Side-chain replacements in an antibody Fv modelled against mouse CEACAM5

The target was an Ig-like V-type domain of the mouse cell adhesion molecule CEACAM5: GESVLLLVHNLPKNLQSLFWYKGVIAEEKSELIQHIIATSSSLPGPAHSGRETVYSNGSLLLQRVMQNDTGFYTLLTMSTDLKDEIAHVQLQ

The starting Fv comprised these heavy and light variable domains: VH: QVQLVQSGAEVKKPGASVKVSCKGSGYNVEVSSIHWVRQAPGQRLEWIGEIALRYGEPKYNQKFKGRVTLTVDISASTAYMELSSLRSEDTAVYYCARSIVHGLLHIWGQGTLVTVSS VL: DVVMTQSPLSLPVTPGEPASISCRSSQSLEYKPGRNKLNWYLQKPGQSPQLLIYGASIRLSGVPDRFSGSGSGTDFTLKISRVEAEDVGVYYCMQSYESPYTFGQGTKVEIK

Folding the sequences together gives this model.
Amino acid sequence: GESVLLLVHNLPKNLQSLFWYKGVIAEEKSELIQHIIATSSSLPGPAHSGRETVYSNGSLLLQRVMQNDTGFYTLLTMSTDLKDEIAHVQLQ
Amino acid sequence: QVQLVQSGAEVKKPGASVKVSCKGSGYNVEVSSIHWVRQAPGQRLEWIGEIALRYGEPKYNQKFKGRVTLTVDISASTAYMELSSLRSEDTAVYYCARSIVHGLLHIWGQGTLVTVSS
Amino acid sequence: DVVMTQSPLSLPVTPGEPASISCRSSQSLEYKPGRNKLNWYLQKPGQSPQLLIYGASIRLSGVPDRFSGSGSGTDFTLKISRVEAEDVGVYYCMQSYESPYTFGQGTKVEIK
């Protein structure tokens, strides 16, 4: 039941969108949550559990962490100049 | 600053093949797909297929099955579309477009005119 | 295949006036409540298509706020609150719900 904050360092500047995924592959069925910087709005993805919060700095708060939450998470960012970046974070 | 640059216009005879290249820069091959879309004169946009850059597995619009081949050369950052057994109705501008997820075609190449005439 | 139907196909507009474009799909594009696989593109004269809106209503960065998208399921609308000269071109809706992805016929917006 603890909350965990997943952080990614060295994120691109001028972000437009953030996408968090469960696993190492950024595929649609694994999308947890999307965050739109301009509107400060979050949109749940197909894998969303209701325990996720995404902040504008790219971090993901996962509440009530369980054993099956362990493993890799992927952050995909798209900047306002349309560059995309990915990062992986492991929750142990 | 992210760009897709396509090869130049082509004129082909019926029955020939054409191979259009799409060279990218400033994108991450790990998460990107290249889609191909064509537009015949005065017609709507028509999706041809896509290829995921990391996995190289293409998906095709069934309308083109057996005539289109999508490939990628990761080391050259270039995707290719080859269309065979050309007919006059294949005359169109062929676009490549990049998607990072979810079928969002947010970056497009400049288009390549392929003219098929006798 | 999912059939996408746009109306009107031609939309002459006086500068400064609103424009409204309808897009209907032959099946629902809603993959999750309130979430739809419907995108809007603009193809300006002599240019490649450009993405304006995805998810029916989410504006891409750099797209002016006079553009808005709405709708769900099978019925979608793109509105331009005040048309400017730079908005001329052909507008396409596209579904990305299932393969093959399909586009509407296009709506040509032009200054009259």

The site spanned several target strands and their neighboring loops. The heavy chain, largely through CDR-H3, covered the target's hydrophobic Phe19, Leu76, Met78, Leu82 and Ile86 and its acidic Asp84. The light chain met target Gln16, Gln34, Ile36 and the stretch from Leu43 to Pro46, and both chains reached target Glu28 in a helix. Residues are numbered sequentially along each chain, with antibody positions marked heavy or light. All structures and outcomes here came from prediction, and none was measured.

Round 1 combined heavy V101F, light K37R and light I58Y, and was computed to be strongly unfavorable relative to the parent sequence, meaning the best design up to that point. Heavy Val101 had rested against target Phe19, light Lys37 had formed a salt bridge with target Glu28, and light Ile58 had covered target Ile36 and Leu43. The variant could not be placed reliably on the target. Each replacement added bulk, so crowding was plausible, but none could be blamed individually.

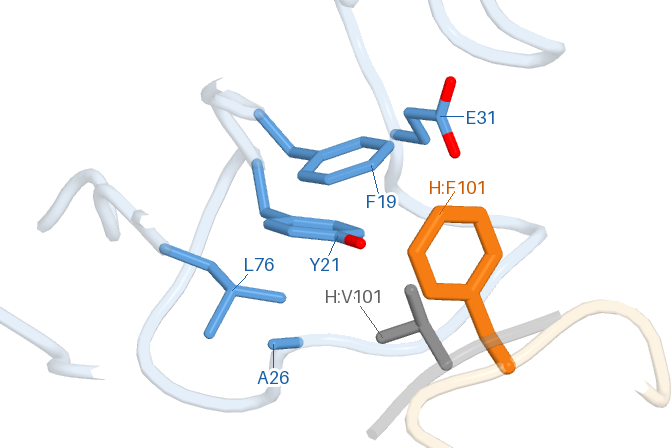
Heavy V101F is shown with the old side chain in gray, the new one in orange, and target residues including Phe19, Tyr21 and Leu76 in blue. In every panel, a dashed line is a polar contact in that particular model; the text goes by what most predictions agree on, which may be fewer bonds.

In round 2, light L60H was also computed to be strongly unfavorable. This CDR-L2 leucine had only grazed target Gln16 and Met78, yet histidine left the complex without a dependable model. A rigid, polar ring may have fitted poorly beside the methionine.

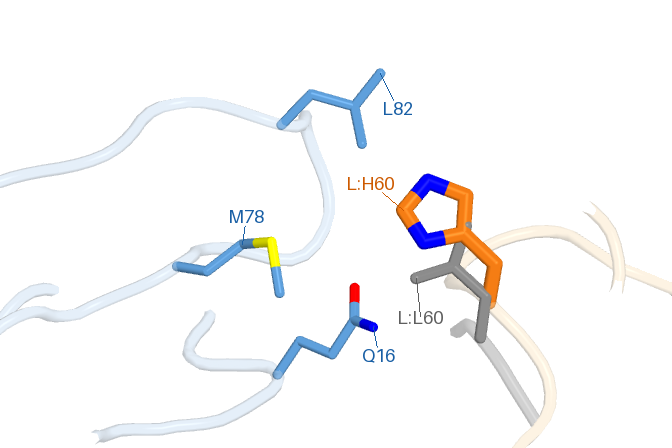
Light L60H is shown beside target Gln16, Met78 and Leu82.

Round 3 tried light L60R, which was computed to be neutral and was not retained. Arginine reached target Leu82, while the backbone hydrogen bond from light Ser61 to target Gln16 and the contact of heavy Val2 with target Lys83 disappeared. Its flexible aliphatic stem probably stood in for leucine better than a ring could.

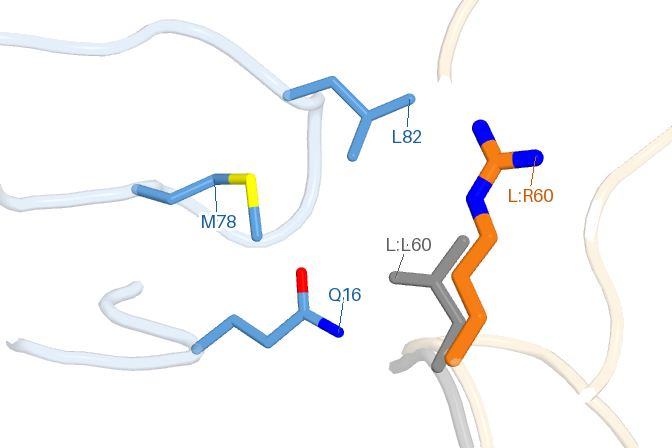
Light L60R appears with target Gln16, Met78 and Leu82.

Heavy N28V, heavy E30W and light S61K together gave a strongly unfavorable computed result in round 4. In CDR-H1, heavy Asn28 had skimmed target Asp84 and Ile86, and heavy Glu30 had leaned on that same isoleucine. Light Ser61 had sat against target Gln16 and Thr80, hydrogen bonding to the glutamine through its backbone. No trustworthy arrangement emerged, leaving open which replacement was responsible.

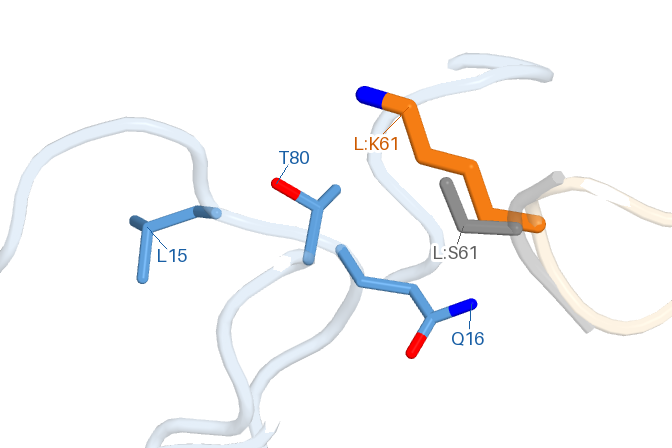
Light S61K is drawn near target Leu15, Gln16 and Thr80.

Round 5 introduced heavy N28H, with essentially no computed change. Histidine turned the asparagine's marginal approach into fuller contact with target Asp84, but extra contact at this apparently peripheral position seemed to count for little. The parent sequence was kept.

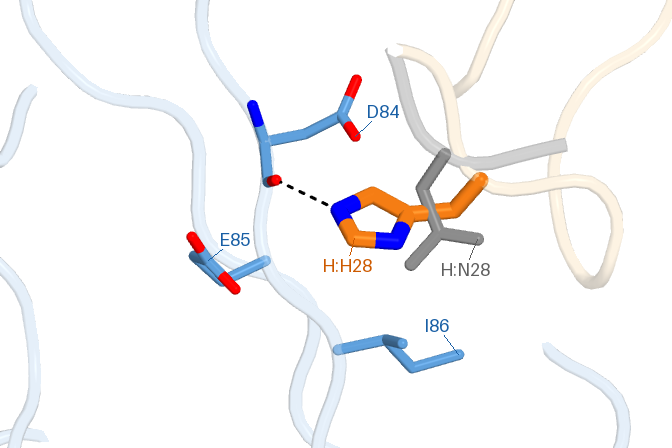
Heavy N28H is shown with target Asp84, Glu85 and Ile86.

Heavy H106Y, in round 6, was likewise computed to be neutral and was set aside. Tyrosine preserved this CDR-H3 position's contact with target Leu82 and added a hydrogen bond to target Asp84. Such a bond may only have repaid the cost of removing water from the polar groups.

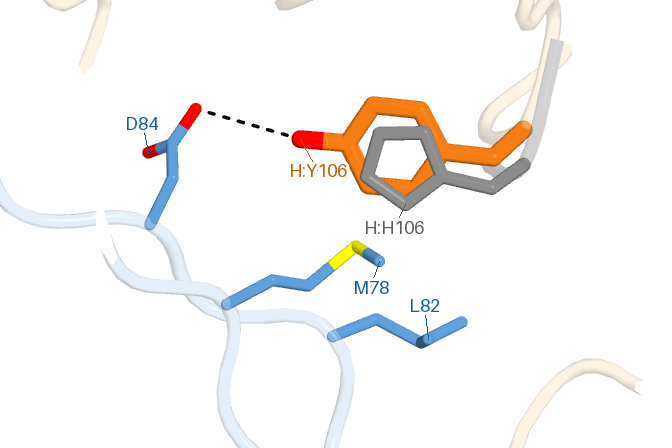
Heavy H106Y appears beside target Met78, Leu82 and Asp84.

Round 7 brought together heavy R98Q, heavy V101L and light R35K, a set computed to be strongly unfavorable. In the parent sequence, heavy Arg98 formed a salt bridge with target Asp84, heavy Val101 met target Phe19, and light Arg35 lay along target Leu43 while hydrogen bonding to the backbone of target Pro44. The variant's placement was uncertain. Uncharged glutamine could not have preserved the salt bridge, although that effect was not isolated.

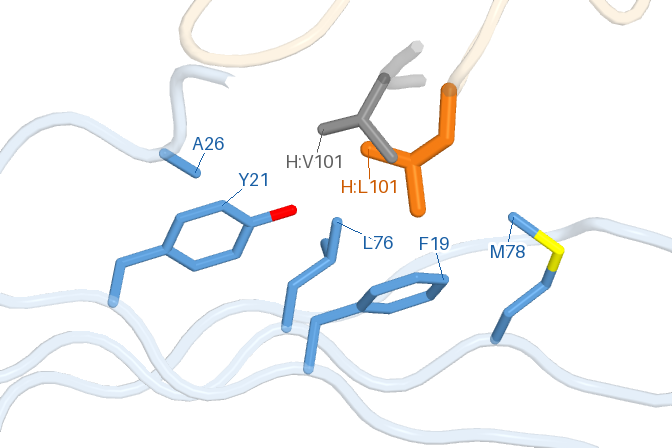
Heavy V101L is drawn among target Phe19, Tyr21, Leu76 and Met78.

In round 8, heavy H106S was computed to be favorable and entered the parent sequence. Serine only brushed target Leu82, where histidine had made firm contact. Elsewhere, heavy Arg98 gained a hydrogen bond to that leucine's backbone, heavy His102 reached target Glu27, and light Arg35 hydrogen bonded to target Gln34. Since exchanging one ring for another had made no difference, removing the ring probably let neighboring residues settle against the target.

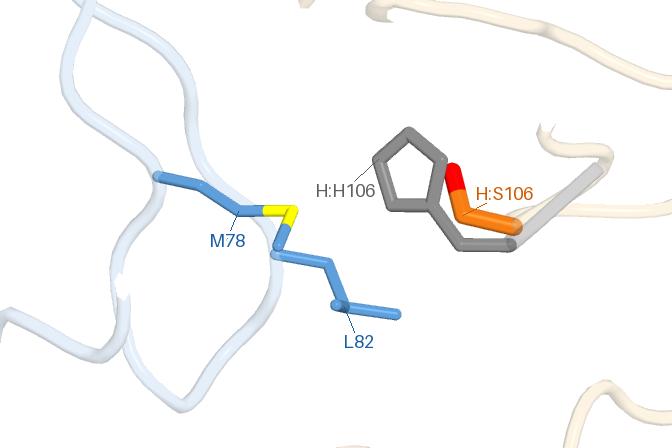
Heavy H106S is shown next to target Met78 and Leu82.

Round 9 tested heavy H102F, and the computed effect was unfavorable. Histidine had lain against target Glu27 and Glu28, and phenylalanine kept those contacts while extending to target Ala26. These acidic surroundings probably suited a ring able to donate hydrogen bonds better than a purely nonpolar one. Histidine stayed.

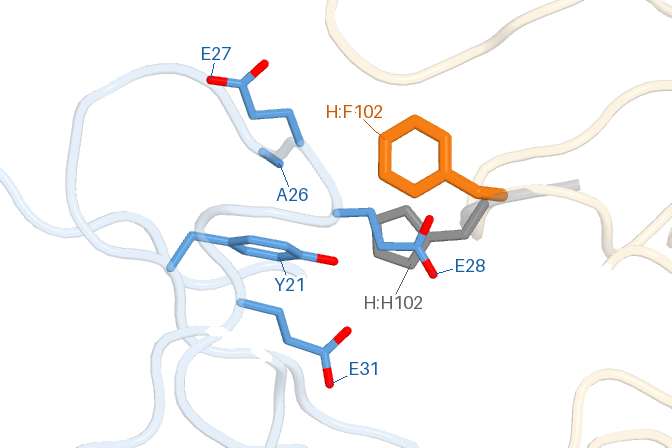
Heavy H102F appears with target Ala26, Glu27, Glu28 and Glu31.

Light L60Q was computed to be unfavorable in round 10. The leucine, which by now rested on target Leu82, gave way to a glutamine hydrogen bonded to target Gln16. Light Lys32 gained a bond to the backbone of target Gly45, but light Tyr54 lost its bond to target Ser17, and light Ser61 lost both its bond to target Gln16 and its contact with target Thr80. The amide apparently sacrificed nonpolar contact and unsettled existing polar pairings.

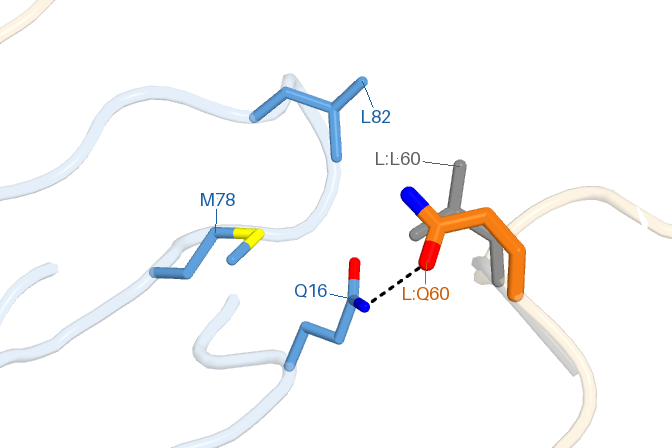
Light L60Q is drawn with target Gln16, Met78 and Leu82.

Round 11 made the replacement light L60Y, which was computed to be strongly unfavorable. Tyrosine touched target Met78 as well as Leu82, but the hydrogen bonds from heavy Arg98 to the target Leu82 backbone and from light Tyr54 to target Ser17 were lost. Taken with the histidine result, this suggested that the position accommodated rings poorly. Leucine remained in place.

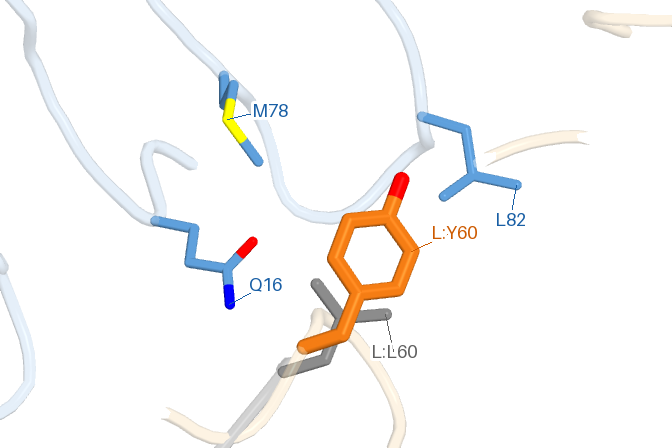
Light L60Y is shown near target Gln16, Met78 and Leu82.

For heavy I100R in round 12, the computed outcome was again strongly unfavorable. Isoleucine had sat against target Leu76, Met78 and Asp84, and with arginine no credible complex was obtained. Despite the nearby acid, there was probably too little room for a long, charged side chain against this partly hydrophobic surface.

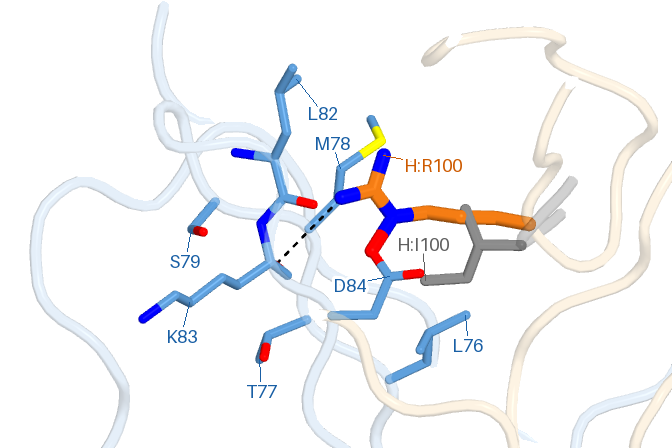
Heavy I100R appears among target Leu76, Met78, Leu82 and Asp84.

Round 13 introduced light Y31H, which was computed to be favorable and carried forward. The smaller CDR-L1 ring retained only a glancing contact with target Pro46. Heavy Ser106 closed onto target Leu82 and light Tyr54 onto target Met78, while hydrogen bonds were lost from light Arg35 to target Gln34 and from light Tyr54 to target Ser17 and Gln34. These mixed changes did not clearly explain the gain.

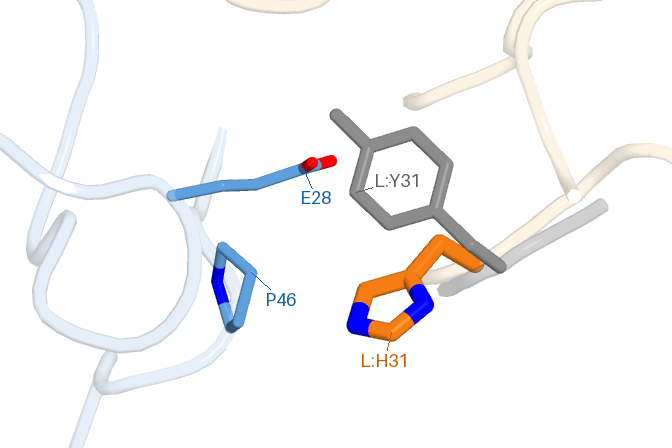
Light Y31H is drawn beside target Glu28 and Pro46.

In round 14, heavy V31A was computed to be neutral. Alanine maintained the valine's contacts with target Leu76 and Ile86. Nearby, heavy Asn28 met target Asp84, and heavy Glu30 touched target Ile86 and hydrogen bonded to target His88. A closer approach by CDR-H1 may have offset the smaller hydrophobic surface. The parent sequence kept valine.

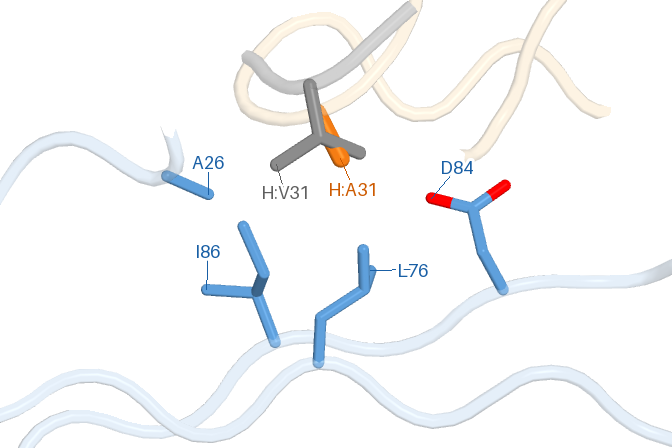
Heavy V31A is shown with target Ala26, Leu76, Asp84 and Ile86.

Light K32V, computed to be favorable in round 15, joined the parent sequence. Lysine had stretched along target Pro44, Gly45 and Pro46, whereas valine engaged only the last of these. Light Arg35 and Tyr54 regained their hydrogen bonds to target Gln34, and heavy Glu30 contacted target Ile86. A compact nonpolar side chain plausibly matched this uncharged, proline-rich segment better than a flexible, charged one.

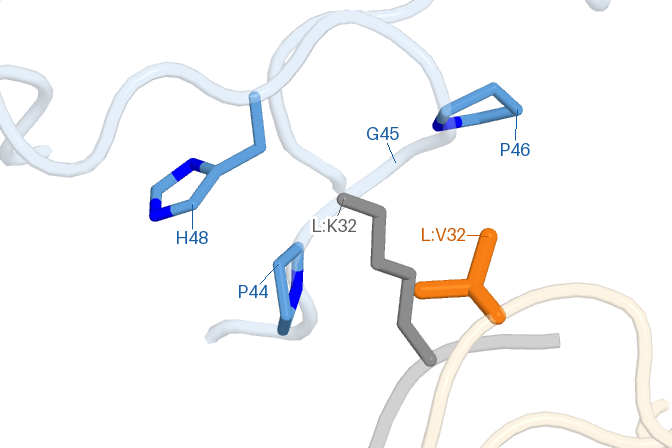
Light K32V appears alongside target Pro44, Gly45, Pro46 and His48.

Round 16 combined heavy S106T, light R35K and light L60I; the set was computed to be neutral and was not adopted. Threonine and isoleucine each preserved contact with target Leu82. Lysine reproduced the arginine's salt bridge to target Glu31, hydrogen bond to target Gln34 and contact with target Leu43, missing only the bond to the target Pro44 backbone. These conservative replacements seemed tolerated, though opposing effects could have cancelled.

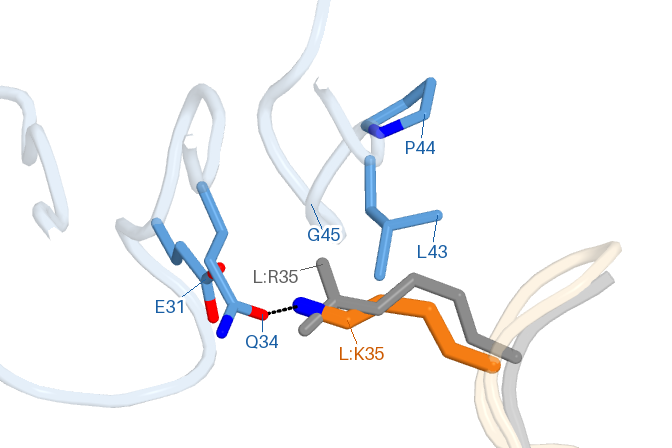
Light R35K is drawn with target Glu31, Gln34, Leu43 and Pro44.

In round 17, heavy I100S, light H31Y and light S57F were together computed to be favorable and were retained. Heavy Ser100 gave up the isoleucine's contacts with target Leu76 and Met78 but stayed against target Asp84, now with a hydrogen bond. The restored light Tyr31 lay more fully against target Glu28 and Pro46, and light Phe57 covered target Leu43 from a position that had lacked any stable contact. Heavy Asn28 also bonded to target Glu85, and light Val32 reached target Gly45. Against this, heavy His102 lost its contact with target Phe19 and its bond to target Glu31, and light Leu60 left target Leu82. The new polar pairing and aromatic contact were both plausible contributors, but no replacement could be credited alone, and the return to tyrosine reversed a change that had been favorable by itself.

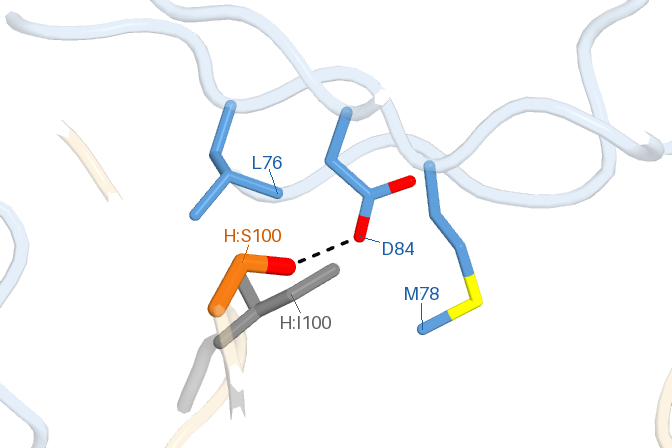
Heavy I100S is shown beside target Leu76, Met78 and Asp84.

The round 17 design was the best overall and was computed to be far more favorable than the start, from which it differed by heavy I100S, heavy H106S, light K32V and light S57F. Its interface was predicted with confidence.

Its sequence was: VH: QVQLVQSGAEVKKPGASVKVSCKGSGYNVEVSSIHWVRQAPGQRLEWIGEIALRYGEPKYNQKFKGRVTLTVDISASTAYMELSSLRSEDTAVYYCARSSVHGLLSIWGQGTLVTVSS VL: DVVMTQSPLSLPVTPGEPASISCRSSQSLEYVPGRNKLNWYLQKPGQSPQLLIYGAFIRLSGVPDRFSGSGSGTDFTLKISRVEAEDVGVYYCMQSYESPYTFGQGTKVEIK

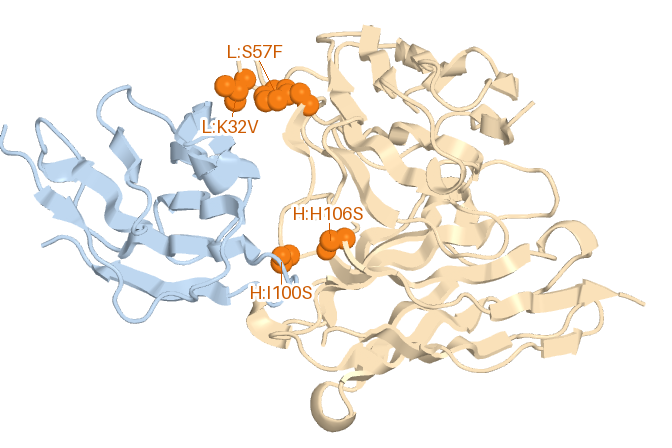
The whole final complex is shown with the target in pale blue, the Fv in pale orange, and side chains that differ from the start as orange spheres.

Overall, the predictions favored a CDR-H3 that combined modest hydrophobic side chains with polar partners for the target's acids. Heavy Val101 covered target Phe19, Leu76 and Met78, and heavy Ile107 met target Leu82. Heavy Arg98 and Ser100 engaged target Asp84, although that serine was tested only in combination. A small residue was preferred at heavy 106, and a hydrogen-bonding ring at heavy 102, beside target Glu28.

On the light chain, the predictions favored a compact nonpolar residue at 32, against target Pro46, and a side chain with aliphatic character at 60. The best model also paired positive charges at light 35 and 37 with target Glu31 and Glu28, placed hydrophobic residues at light 57 and 58 over target Leu43 and Ile36, and kept hydrogen bonds from light Tyr54 and Ser61 to target Gln34 and Gln16. The predictions disfavored rings or glutamine at light 60, arginine at heavy 100 and phenylalanine at heavy 102. Combinations that enlarged heavy 101 or light 61, or removed the charge at heavy 98, also fared badly, though the individual causes remained unresolved.